# Mutations in a minibinder against a GNAT family N-acetyltransferase

The starting design is a helical minibinder of 77 residues that rests against a GNAT family N-acetyltransferase, mainly through its first and third helices. Every structure here is predicted, and every binding outcome is inferred from those structures rather than measured.

Target sequence: MSQRGFEVRRTTEDDWAEVRALRLEMLTDTPLAYLETLEHAHRRSEAEWRAWAREGSSASSITVAAIADDGRWVGTMLSKVPVGSPGAFLYGVYVAPSHRGRAAGVTDALLDEIEAWAAGRGDTLSLEVHEHNARAIAAYRARGFTETGTTRPYPLDRTTRELEMRKHLTSPAR

Starting design: GKITLGLFEAIKAGKSEEEFKKLIKEIKKEVKKLSRKDLRAALRAVDRILAQVGNDPKSKDVKLLKAAIKVLMKQLS

Predicted starting complex, target first:
């Protein structure tokens, strides 16, 4: 039983149905944020969802979920090391509206797990965030991320840009 | 740019593997027109789409994105 009202853990293959449900929720809530459409996600087979969920506990990538005491999945984050990158990138960040904000603690708990994983794969954790997403930018700054100065056109609306942000990771105490 | 949007729209539409092969041929032509800066931006964007689409090697969408990455990396080499 969790004292904070939720637990955080990596996904496994048997989580595929919950992974699917949460992914469909996030694509419905913010249809342009994740470079996948709701229609594409609906076309994924069970085997593809199982593969996605299984990779959350692999050596090459991590997916974590925040799971409330009643079993509802209320947040998720994903990380992997892109081809040619010296460090990990953060992707797929979603927290259900009911659990947003520092008081709820879901974002911080998910990031703690991602940063711990990323520290074993390089010295930095990076992300891209839309220039107009002031809340996310502020939350990342509070977690020690800083803008690198690199921006890129947003892939789905080239009239706007995304900011690259990066955090230098310290190895966890052994 | 146009490479990233073309890939995204093809996946969104659920296009066939045959249509994907035609798209790769077009991408091979388009990459020759791009600066190295634009090639690196395209590579990063396509990699982001791949990270969101999945990692199943049997998926036609994963195969398309990996083929596009290979074309972009070859042009950069």
């Amino acid at each position: 039983m969790s004292q904070r009202g939720f637990e955080v853990r990596r996904t496994t293959e048997d989580d595929w149905a919950e992974v699917r449900a949460l992914r469909l929720e996030m694509l419905t809530d913010t249809p342009l944020a994740y470079l996948e459409t709701l229609e594409h996600a609906h076309r994924r087979s069970e085997a593809e969802w199982r593969a996605w969920a299984r990779e959350g506990s692999s050596a090459s990538s991590i997916t974590v979920a925040a799971i409330a005491d009643d079993g509802r999945w209320v947040g998720t984050m994903l990380s992997k090391v892109p081809v040619g990158s010296p460090g990990a990138f953060l992707y797929g960040v979603y927290v259900a509206p009911s659990h947003r904000g520092r008081a709820a603690g879901v974002t911080d708990a998910l990031l703690d797990e991602i940063e711990a994983w990323a520290a074993g794969r390089g010295d930095t954790l990076s992300l891209e965030v839309h220039e107009h997403n002031a809340r996310a930018i502020a939350a990342y700054r509070a977690r020690g991320f800083t803008e690198t100065g690199t921006t890129r056109p947003y892939p789905l609306d080239r009239t706007t840009r995304e900011l690259e942000m990066r955090k230098h990771l310290t190895s966890p105490a052994r | 740019g146009k490479i990233t949007l073309g890939l995204f729209e093809a996946i969104k539409a659920g296009k066939s593997e045959e249509e994907f092969k035609k798209l790769i041929k077009e991408i091979k032509k388009e990459v020759k027109k791009l600066s190295r800066k634009d090639l690196r931006a395209a590579l990063r964007a396509v990699d982001r789409i791949l990270a969101q689409v999945g990692n199943d090697p049997k998926s036609k969408d994963v195969k398309l994105l990996k083929a596009a990455i290979k074309v972009l990396m070859k042009q950069l080499s």

On binder helix 1, F8 lies against target L35 and L156. On helix 3, binder R44 and R48 pair with target glutamates, while Q52 hydrogen-bonds to target R23 and R44. The following loop meets target E48, and helix 4 reaches target H40 and V83. Each mutant is made from, and compared with, the best design so far.

## F8Y and I11V

With F8Y and I11V, predicted affinity falls. Tyrosine keeps the ring's contacts with target L35 and L156, but the shorter valine loses I11's packing against target H40 and its backbone hydrogen bond to target R43. Binder R44 also loses its polar contacts. Either mutation could be responsible.

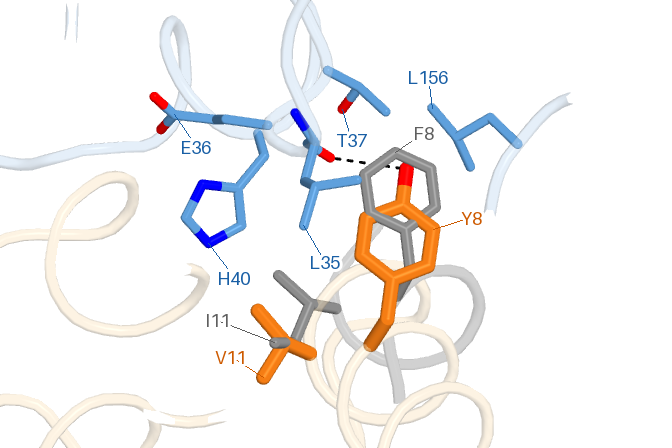
F8Y and I11V near target L35, H40 and L156, with old side chains gray, new ones orange and target residues blue. Only one of the repeated predictions is pictured each time, with dashes for its possible hydrogen bonds; only those that persist from model to model count as bonds in the text.

## L5A and F8H

The pair L5A and F8H is predicted to weaken binding, and the mutant cannot be placed reliably. Binder L5 only grazes target P155, so the likelier cause is putting a smaller, polar ring where F8 meets the target's leucines.

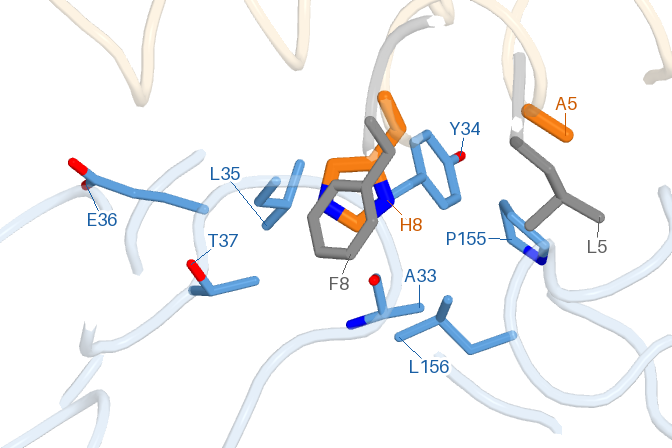
L5A and F8H beside target L35, P155 and L156.

## F8V

On its own, F8V gives a poorer predicted binder. The model again finds no dependable pose. Valine is hydrophobic but short, which suggests that position 8 also needs enough bulk to reach target L35 and L156.

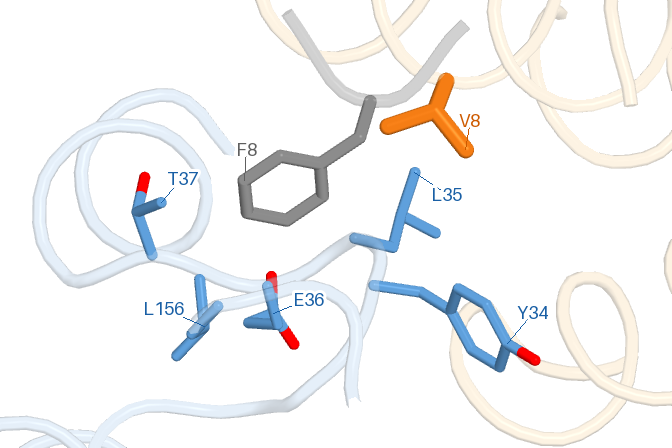
F8V with target L35, T37 and L156.

## G1W and G54Y

The calculation disfavors G1W with G54Y. Neither glycine makes much contact, whereas W1 lies against target R158 and Y54 hydrogen-bonds to target H40. However, binder I11 and R44 lose hydrogen bonds to target R43 and Y91, respectively. The added bulk may disturb more than it contributes.

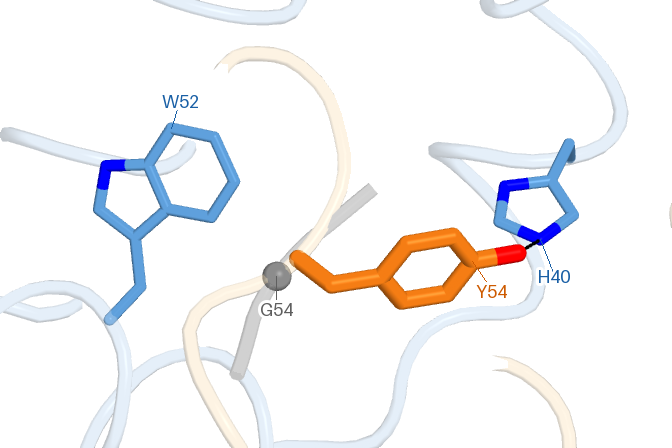
G54Y near target H40 and W52.

## R48K

R48K leaves predicted affinity about the same and is not retained. Lysine preserves the salt bridges to target E128 and E162 and the packing against target L35 and Y91. Either long, positive side chain appears to suit this acidic site.

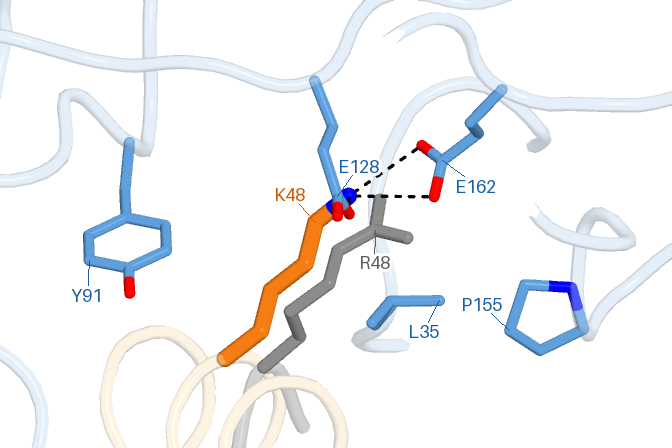
R48K among target L35, Y91, E128 and E162.

## R48Y and Q52M

The modelled interface deteriorates with R48Y and Q52M. No reliable pose emerges, so the explanation rests on chemistry: tyrosine cannot form R48's salt bridges, and methionine lacks the amide through which Q52 bonds to target R23.

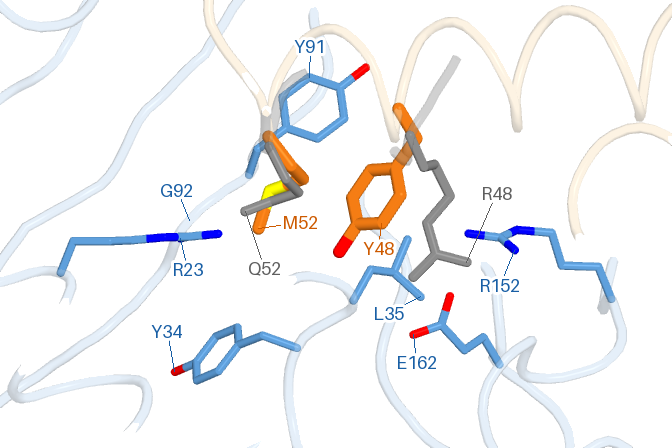
R48Y and Q52M with target R23, Y34, Y91 and E162.

## N55A

Predicted affinity rises sharply with N55A, which becomes the best design so far. In the loop after helix 3, asparagine only brushes target E55, whereas alanine settles against target W52 and E55. Binder V53 gains contact with target E36, and binder D56 no longer holds its negative charge close to target E48. A small nonpolar residue probably lets the loop seat better.

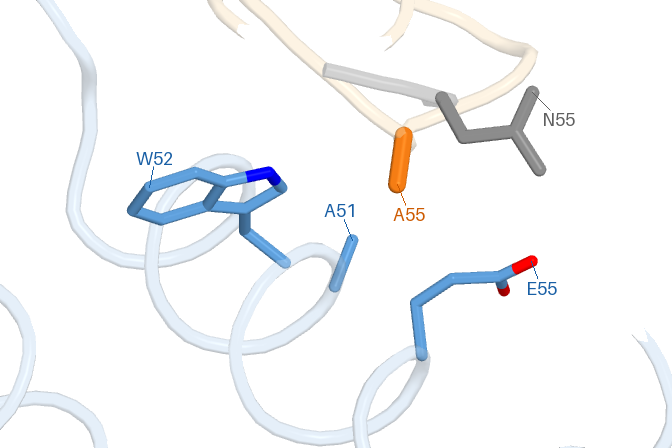
N55A beside target A51, W52 and E55.

## Q52K and V53T

Together, Q52K and V53T are predicted to weaken binding greatly, leaving the binder's placement uncertain. Lysine would bring positive charge toward target R23, and threonine would add a hydroxyl where V53 rests on target E36 and H40. Their effects cannot be separated.

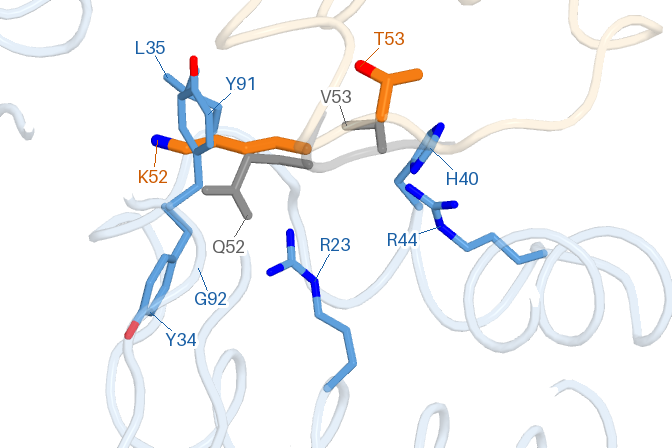
Q52K and V53T near target R23, Y34, H40 and R44.

## F8S and R44P

F8S with R44P yields a far poorer predicted binder, without a trustworthy pose. Serine removes the ring that covers target L35 and L156. Proline removes the arginine side chain that meets target F89, Y91 and E128, and may also distort helix 3.

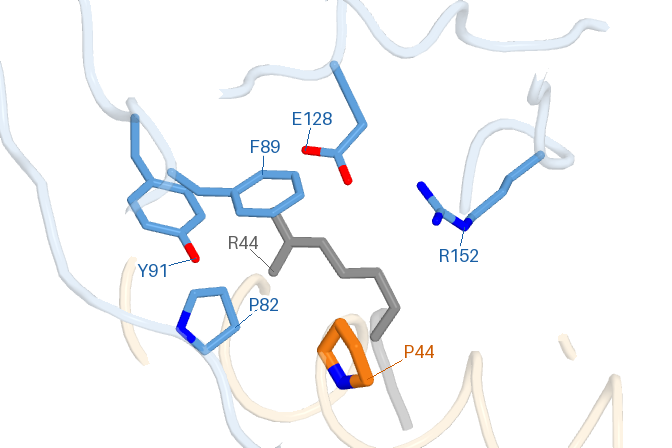
R44P laid onto the earlier design's pose, near target F89, Y91 and E128.

## T4V and D47Q

The modelled interface improves with T4V and D47Q, and both are carried forward. Position 4 skims target P155 before and after. Q47 keeps aspartate's contact with target P82 and extends to target V83, hydrogen-bonding to its backbone. This points to the longer glutamine, although the pair does not isolate it.

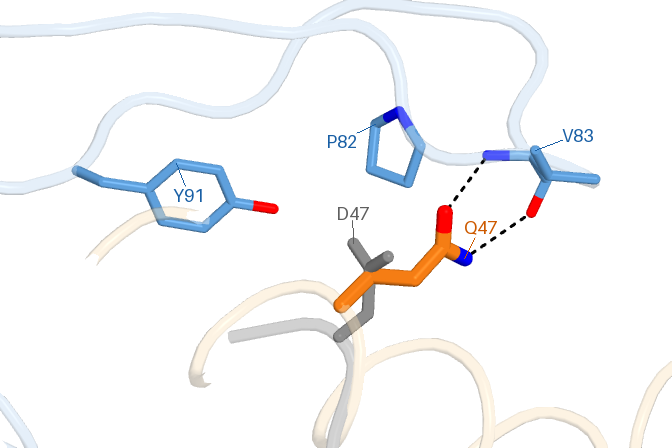
D47Q with target P82, V83 and Y91.

## Q47S

Predicted affinity falls steeply with Q47S. Serine scarcely reaches target P82 and V83, and the hydrogen bond disappears. Binder A51 and A55 also lose contacts with target W52. Glutamine's reach therefore seems to help seat the helix and the loop beyond it.

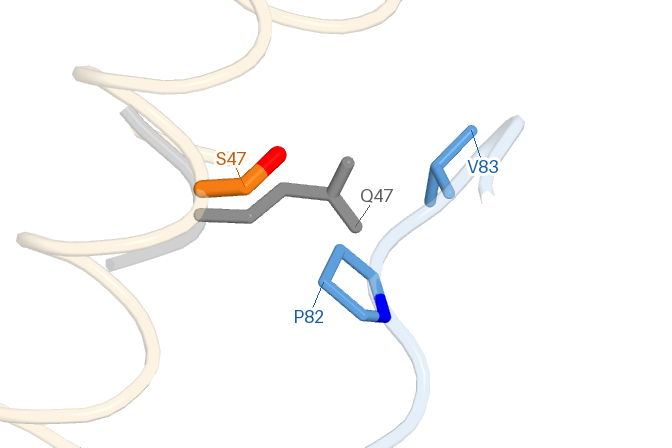
Q47S beside target P82 and V83.

## L5V and Q52T

L5V with Q52T is disfavored by the calculation. Position 5 remains marginal to the interface. T52 keeps the hydrogen bonds but no longer packs against target Y34, and binder A51 loses contacts with target W52 and K80. A short, branched residue may fit this helical position poorly.

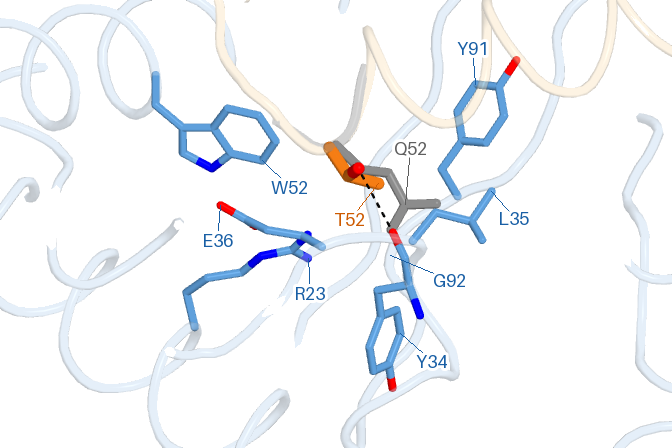
Q52T among target R23, Y34 and W52.

## Q52N and D56V

With Q52N and D56V, the modelled interface deteriorates severely. N52 still bonds to target R23 but loses its backbone hydrogen bond to target R44. V56 touches target E48 without reaching target A51, and binder S59 loses its bond to E48. Either mutation might unsettle the junction of helix and loop.

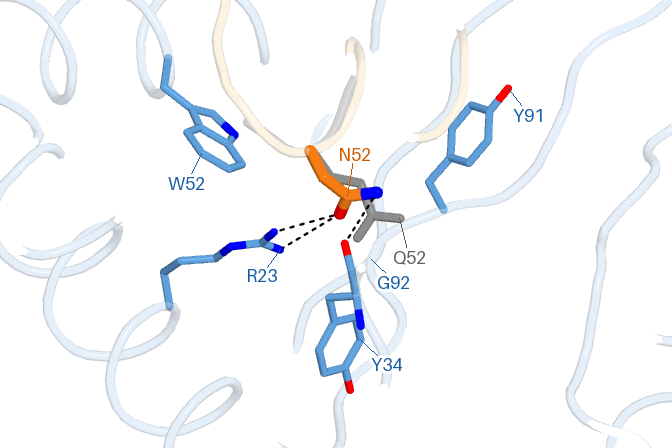
Q52N near target R23, Y34 and W52.

## A41G

A41G makes little difference to predicted binding and is not kept. Both residues barely reach target R152, consistent with a peripheral position.

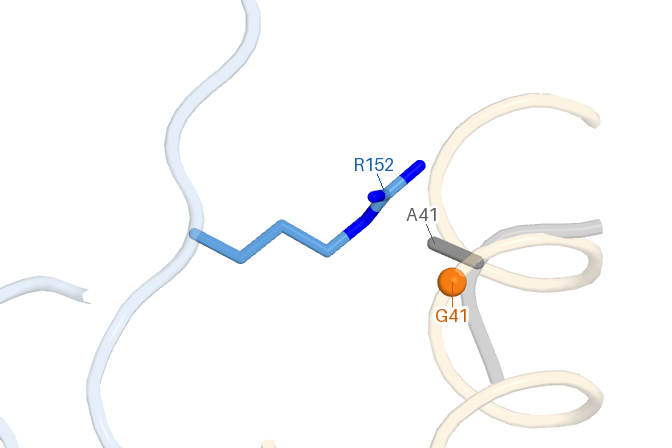
A41G beside target R152.

## K12S and R44M

K12S and R44M are jointly predicted to strengthen binding, and both enter the best design so far. S12 gives up packing against target T37 but keeps the backbone hydrogen bond to target R43. M44 forfeits a salt bridge to target E164, retains contact with F89 and adds P82. It also removes positive charge near target R152 and R166, which may outweigh the lost bridge.

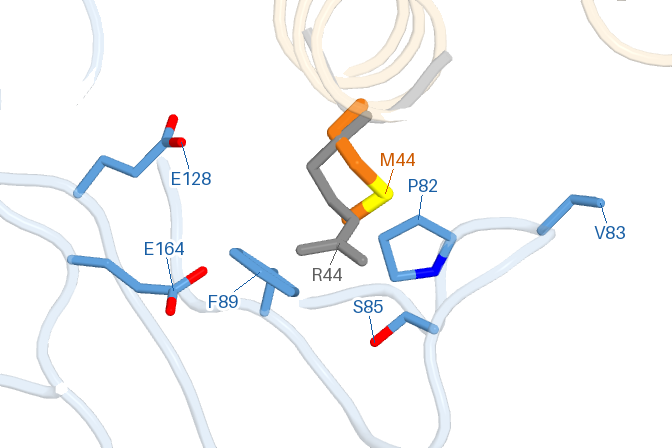
R44M with target P82, F89, E128 and E164.

## G1D and Q52E

Predicted affinity holds roughly level with G1D and Q52E, so neither is adopted. Position 1 stays at the fringe, near target R158. E52 turns the hydrogen bond to target R23 into a salt bridge and adds contacts with target L35. The cost of burying a charge may offset these gains.

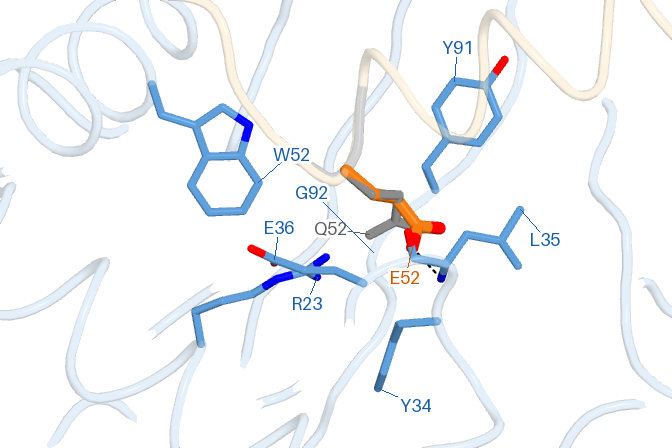
Q52E beside target R23, Y34 and L35.

## R48I and S59H

The mutant carrying R48I and S59H is a poorer predicted binder. H59 maintains the hydrogen bond to target E48, whereas I48 loses the salt bridges to target E128 and E162 and most of its packing. Position 48 is thus the more plausible cause.

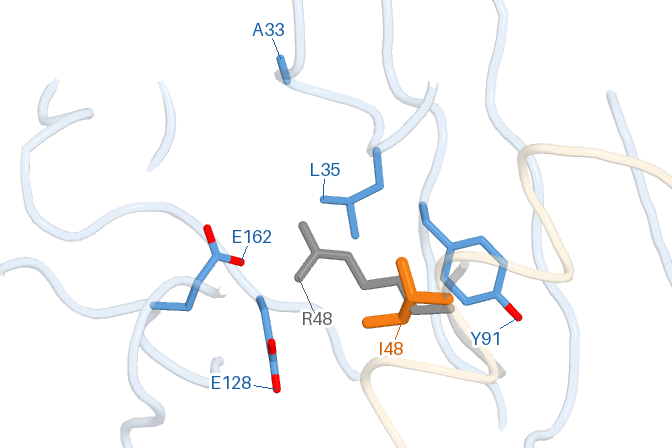
R48I among target L35, Y91, E128 and E162.

## T4V, K12S, R44M, D47Q and N55A combined

The best design overall carries these five mutations. It is a far better predicted binder than the start, and its interface is modelled with confidence.

Final design: GKIVLGLFEAISAGKSEEEFKKLIKEIKKEVKKLSRKDLRAALMAVQRILAQVGADPKSKDVKLLKAAIKVLMKQLS

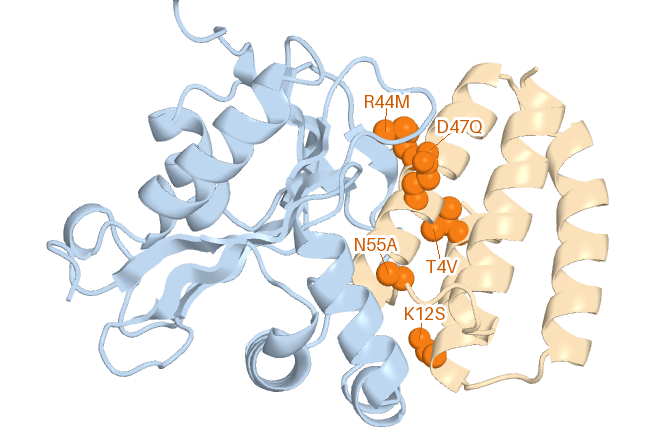
The final complex, with the target pale blue, the binder pale orange and mutated side chains as orange spheres.

## What the target wants from a binder

The predictions favor phenylalanine at binder position 8, against target L35 and L156, and arginine or lysine at 48, facing target E128 and E162. They also favor glutamine at 47, reaching the backbone of target V83, and alanine at 55, against target W52. Less certainly, since the evidence comes from paired mutations, they favor a nonpolar methionine at 44, beside target P82 and F89, and glutamine or glutamate at 52, toward target R23.

The clearest changes to avoid are shortening the side chains at 8 and 47. Mutants with an uncharged residue at 48, proline at 44, or a shorter, nonpolar or positive residue at 52 are also disfavored, although each carries a second mutation.